The target is a DUF1844 domain-containing protein.

Target sequence: MSQEPSTKDEQLFIYLVGTFQSSAWVALGKAKNPMTDKIERNLDQASFYIDLLDMMQTKMKGNLTEYEEQVLINAVSDLKLNYIEEKKKPDESSEPEQETKQSSEDKSGEEE

Starting minibinder: QESEEERLRRRIKRRIRRRLIRELRRIRREAKEEAKKLAAEAEKAGDDEAKMLITMAYMLIPALLIQLAFNVHMALD

Predicted starting complex, target first:
């Protein structure tokens, strides 16, 4: 019930968010480009689309329905996390990851 | 019989989808080449405002084409 948009404005807003969200996933290399059926990574474009969505979240706060706000919050959060992972990975690739991947970073007072 | 008509309909949809996706790729290629020409002109003229506008088009046009391509797949797959 509350999973579907309930107004035309809400539907248009979600569609607008989806436009940049889909493009961000493609630019992150996490989805194939539907025009070429290939992975076409472009992190500069991904960053631009993520910044655009983040700006929308910030400037429209307090003026969105609960559904619109949740969709946007989730989109920005997931995309930012994946951008950080993608930006980091190409600089550190020396061989196949061994899945260790856990670093405990909850240590206050510990220096980098 | 009915499955034969359904196969024909799916084949027509697939043909239309391919044509539309091919056109979207053509538009992307032409827009990219035009953006490169305009960027070279802006660089030669030292026009920083034009360079910024071309950069924004470079970011926004692909996003719209990607969304259209997703819509084509959703409607015709």
């Amino acid at each position: 019930m509350s999973q579907e948009p309930s107004t035309k404005d809400e539907q248009l807003f979600i569609y607008l968010v989806g436009t940049f969200q889909s493009s961000a996933w493609v630019a992150l290399g996490k989805a194939k480009n539907p025009m070429t059926d290939k992975i076409e990574r472009n992190l500069d474009q991904a960053s631009f689309y993520i910044d655009l969505l983040d700006m929308m979240q910030t400037k429209m706060k307090g003026n969105l329905t609960e559904y619109e706000e949740q969709v946007l919050i989730n989109a920005v959060s997931d995309l930012k996390l994946n951008y950080i992972e993608e930006k980091k990975k190409p600089d550190e690739s020396s061989e196949p990851e061994q899945e260790t991947k856990q670093s405990s970073e909850d240590k206050s007072g510990e220096e980098e | 019989q009915e499955s034969e008509e359904e196969r024909l309909r799916r084949r027509i949809k697939r043909r239309i989808r391919r044509r539309l996706i091919r056109e979207l790729r053509r538009i992307r290629r032409e827009a990219k080449e035009e953006a490169k020409k305009l960027a070279a002109e802006a660089e030669k003229a030292g026009d920083d405002e034009a360079k910024m506008l071309i950069t924004m088009a470079y970011m926004l046009i692909p996003a719209l084409l990607i969304q259209l391509a997703f819509n084509v797949h959703m409607a015709l797959d």

All structures and binding effects here were computed and await experimental testing.

## Variant 1

With I21->V and R28->G, predicted binding was far weaker than for the starting design, which remained the template for further substitutions. Both residues, on the binder's first helix, had rested against target M35, and R28 also formed a salt bridge with target E40. Glycine can do neither, although the variant could not be placed reliably enough to confirm the cause.

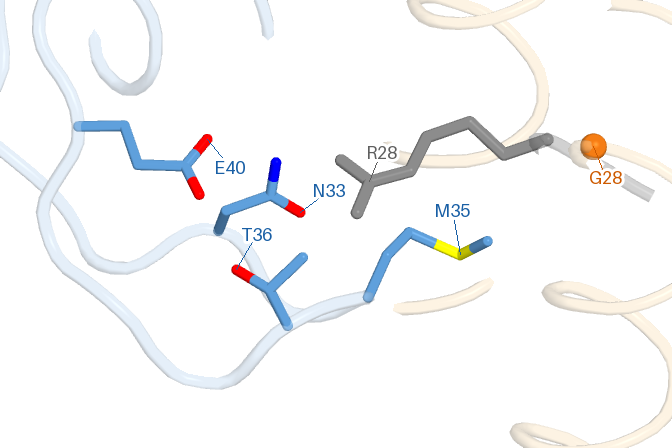
R28->G near target M35 and E40, with the old side chain gray, the new one orange and target residues blue. These views use one predicted model apiece and draw its polar contacts as dashes; a bond that most other predictions lack is treated as absent in the text.

## Variant 2

Introducing L65->V and I66->V severely impaired modeled binding. From the binder's second helix, L65 had contacted target M35, and I66 target V26 and P34. No trustworthy complex emerged, but the shorter valines may have fallen short of this hydrophobic patch.

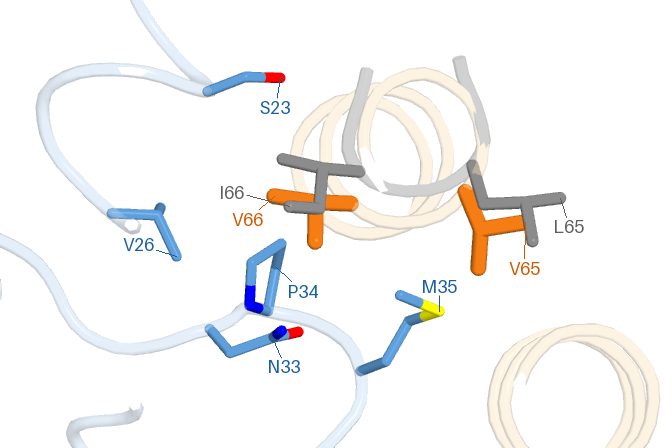
I66->V and L65->V, overlaid on the template's pose, near target V26, P34 and M35.

## Variant 3

Under I66->F and F70->M, the predicted interface became weaker. These residues, a helical turn apart, had shared target V26 and P34, with F70 also reaching S22. The binding mode became uncertain; since both replacements are hydrophobic, shape probably mattered.

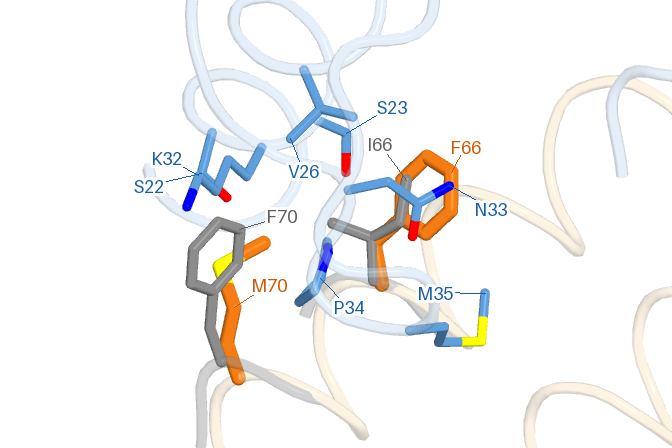
I66->F and F70->M beside target S22, V26 and P34.

## Variant 4

L65->V with N71->W was predicted to weaken binding greatly. N71, late in the second helix, had hydrogen-bonded to target Y15. A bulky indole would struggle to copy that geometry, but the placement was unreliable and shortening L65 could also be responsible.

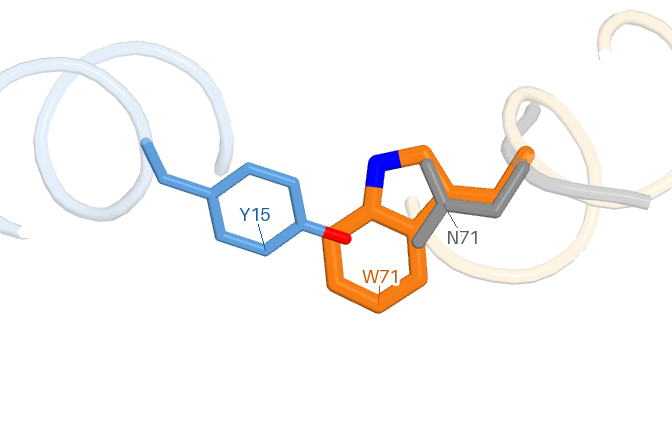
N71->W, overlaid on the template's pose, beside target Y15.

## Variant 5

For L65->I and I66->M, computed binding dropped sharply. Both substitutions preserved size and hydrophobicity while changing the branching. The model settled on no clear arrangement, hinting that the patch around target V26, P34 and M35 needed a close fit.

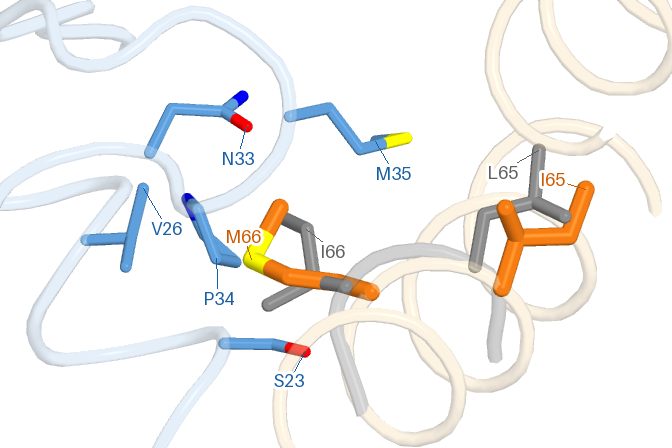
I66->M and L65->I near target V26, P34 and M35.

## Variant 6

With R25->L and I66->F in place, expected binding fell far below the template's. R25, on the first helix, had lain against target M35 and hydrogen-bonded to its backbone. Leucine cannot make that bond, and phenylalanine may have crowded target V26 and P34, though the docking was too uncertain to tell.

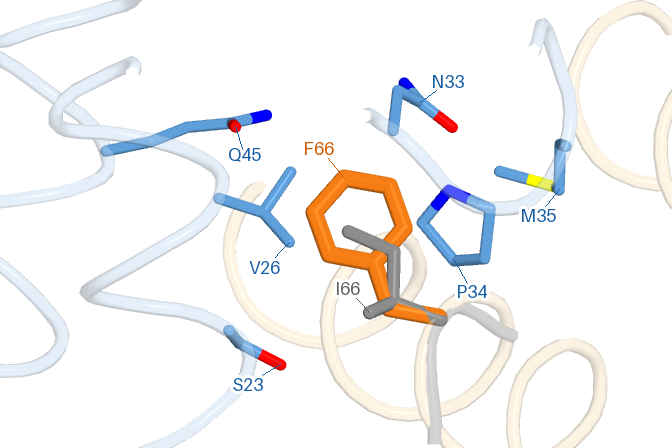
I66->F near target V26, P34 and M35.

## Variant 7

Introducing R28->Y and M59->V badly impaired predicted binding. Tyrosine removed the charge that had paired with target E40. On the second helix, valine shortened a side chain that had reached target Q45 and F48. Without a dependable complex, either explanation remained plausible.

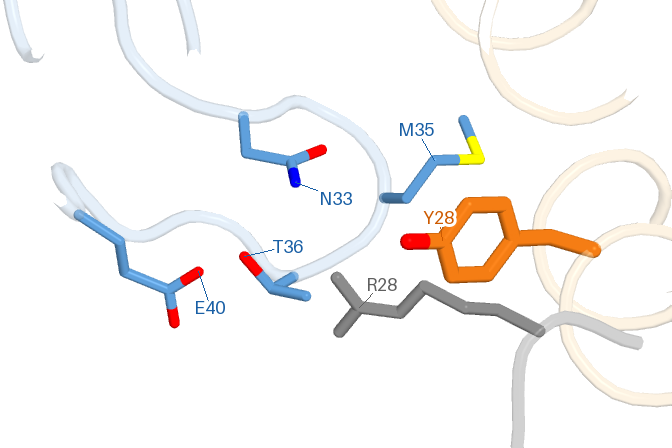
R28->Y beside target M35 and E40.

## Variant 8

Under Y58->F and A69->V, the modeled interface became much weaker. On the second helix, Y58 had only grazed target Q45, whereas A69 sat against target P34. Valine may have been too bulky there, but the variant's position was unresolved.

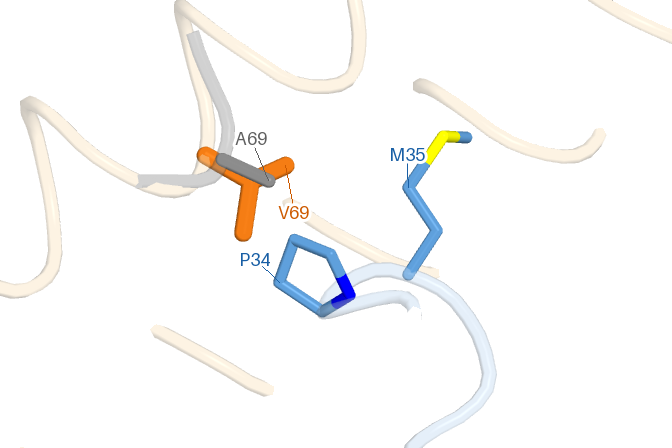
A69->V next to target P34 and M35.

## Variant 9

R25->Q with A69->F was predicted to weaken binding substantially. Glutamine has less reach than arginine toward the backbone of target M35, and phenylalanine put a ring where a methyl group had met target P34. Crowding again seemed possible, though no credible complex showed it.

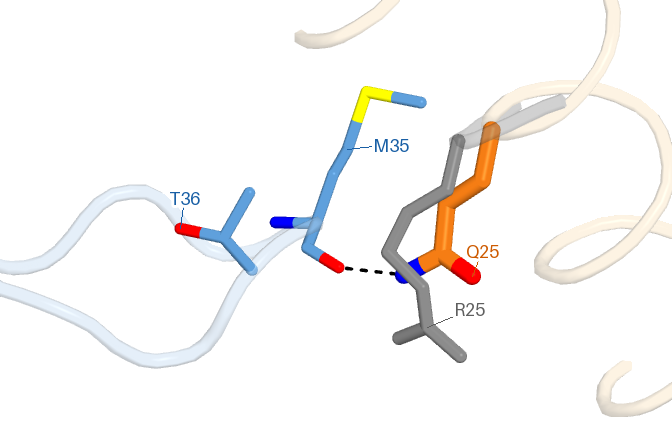
R25->Q near target M35 and T36.

## Variant 10

For A63->S and I66->Y, computed binding fell steeply. A63, in the middle of the second helix, had nestled against target F20 and Y49, its backbone hydrogen-bonded to target S23. Both substitutions brought hydroxyls into largely hydrophobic contacts, a possible penalty that the uncertain model could not confirm.

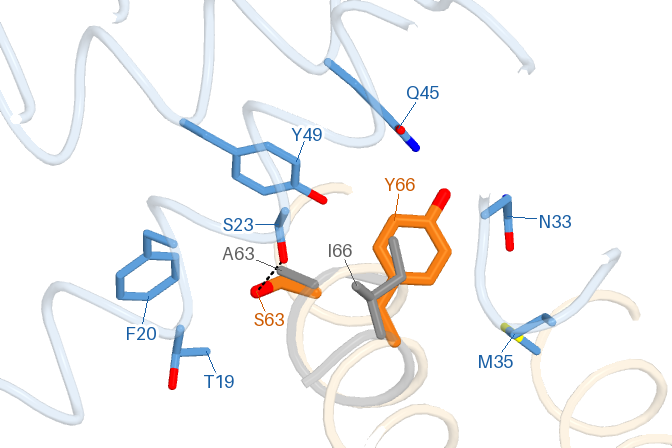
I66->Y and A63->S among target F20, S23, M35 and Y49.

## Variant 11

With R25->H and L64->M, predicted binding was weaker than for the template. L64, on the second helix, had merely brushed target T19, so losing arginine's reach to target M35 seemed the likelier cause. The binder's orientation was again doubtful.

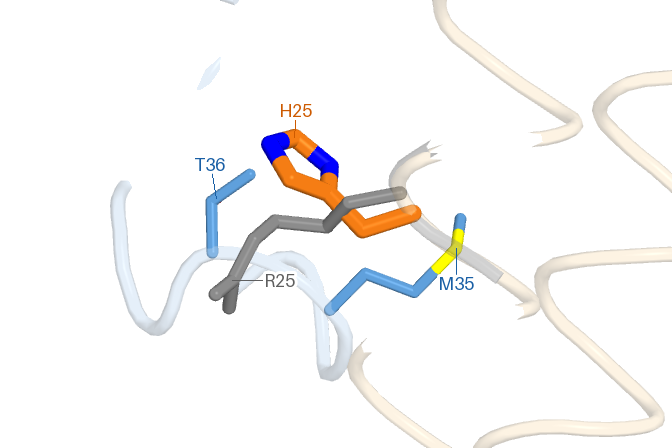
R25->H near target M35 and T36.

## Variant 12

Introducing I66->Q and Q67->L strongly impaired modeled binding. The pair put an amide against hydrophobic target V26 and P34, and removed the one that had hydrogen-bonded to the backbone of target T19. This reversal of polarity probably suited neither site, although no convincing complex was obtained.

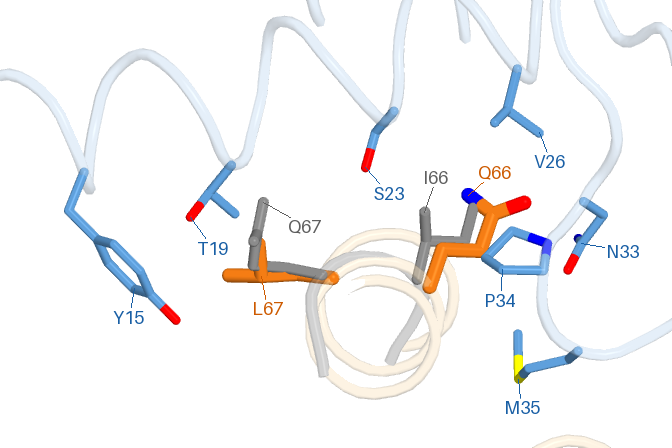
I66->Q and Q67->L, overlaid on the template's pose, near target T19, V26 and P34.

## Variant 13

Under M59->F and P62->E, the predicted interface became much stronger, and this variant became the template. F59 kept methionine's contacts with target Q45 and F48 and its backbone hydrogen bond to target Y49, and now also lay against Y49. An aromatic ring plausibly suited those aromatic neighbors.

P62 had made only glancing contact with target Q45 and Y49, whereas E62 hydrogen-bonded to Q45. Removing proline may also have steadied the second helix. The gain, which cannot be assigned to either substitution alone, came despite E62 approaching the like-charged target E40 and binder A63 losing its bond to target S23.

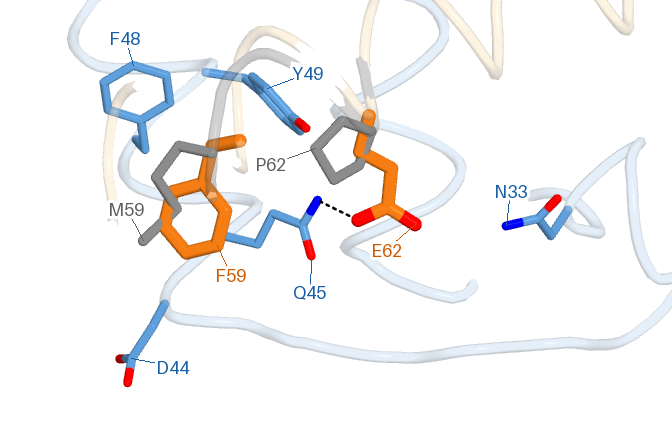
M59->F and P62->E beside target Q45, F48 and Y49.

## Variant 14

M56->I with F59->S was predicted to weaken binding relative to the new template. On the second helix, I56 still touched target F48, as methionine had. S59 retained F48 and Y49 but no longer reached Q45, and binder E62 also lost its hydrogen bond to Q45. Serine probably covered too little of this surface.

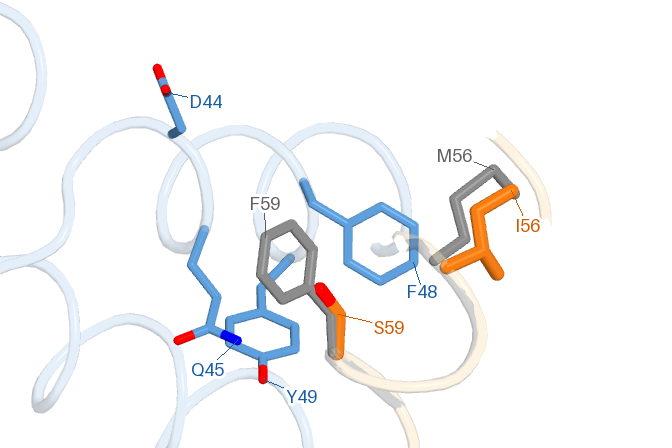
F59->S and M56->I near target Q45, F48 and Y49.

## Variant 15

For F59->L and L65->I, computed binding went down sharply. L59 kept target Q45 and F48 and the backbone bond to Y49, but lost the ring's packing against Y49. I65 still met target M35, and binder E62 no longer sat close to target E40. These modest changes hardly explain so large a drop, though every variant with a beta-branched residue at binder position 65 had fared very poorly.

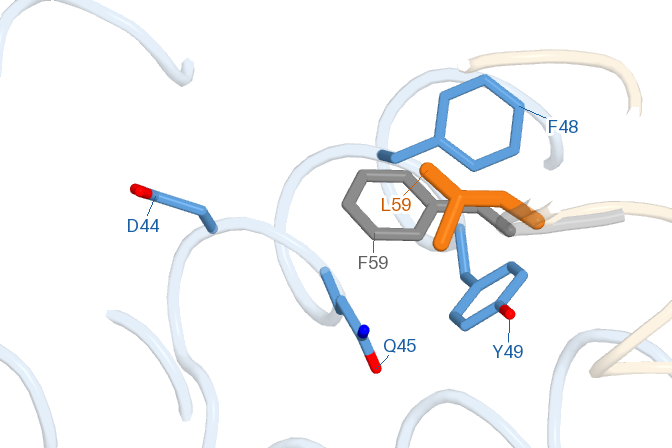
F59->L near target Q45, F48 and Y49.

## Variant 16

With F59->W and E62->D in place, predicted binding was stronger than for the template, and both were kept. The larger indole preserved phenylalanine's contacts and extended to target D44. The shorter D62 held the hydrogen bond to target Q45 without approaching E40, and binder A63 regained its backbone bond to target S23. Broader packing and reduced repulsion may both have contributed.

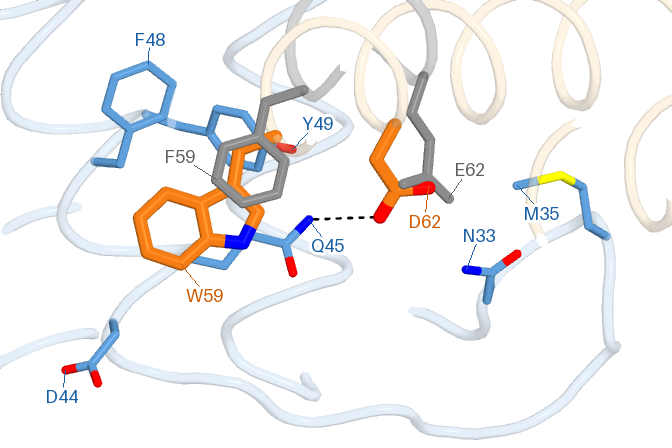
F59->W and E62->D beside target D44, Q45, F48 and Y49.

## What the predictions favor

Variant 16 was the best overall, with a confidently modeled interface and far stronger predicted binding than the start, from which it differed only by M59->W and P62->D.

Final sequence: QESEEERLRRRIKRRIRRRLIRELRRIRREAKEEAKKLAAEAEKAGDDEAKMLITMAYWLIDALLIQLAFNVHMALD

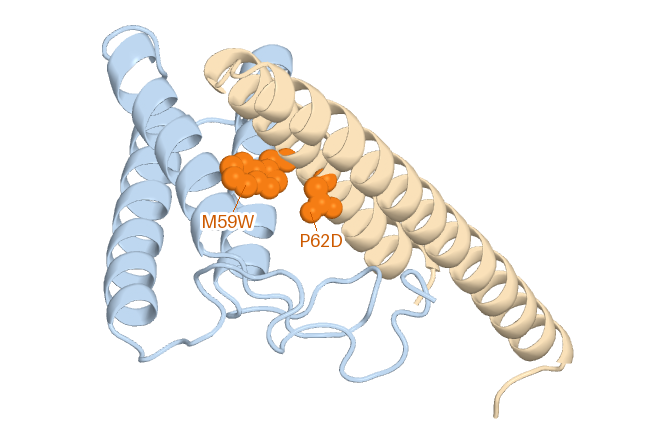
The final complex, with the target pale blue, the binder pale orange and side chains that differ from the start as orange spheres.

The predictions favor a large aromatic at binder position 59, spanning target D44, Q45, F48 and Y49, and a short hydrogen-bond acceptor at 62 that reaches Q45 while staying clear of E40. Alongside, binder M56, L60 and a small A63 cover the target's aromatic patch of F20, F48 and Y49.

The target's loop at P34 and M35 appears to want closely fitted, mostly hydrophobic partners. Binder I21, L24, R25, R28 and L65 surround M35, with R28 also pairing with target E40, while I66, A69, F70 and H73 meet P34. Polar binder residues Q67 and N71 supply hydrogen bonds, in the final model to target S22 and Y15 respectively.

The models argue against small or aliphatic residues at binder position 59, beta-branching at 65, extra bulk at 69, and replacing I66 or the arginines at 25 and 28. Because substitutions always came in pairs, these single-position preferences remain inferences.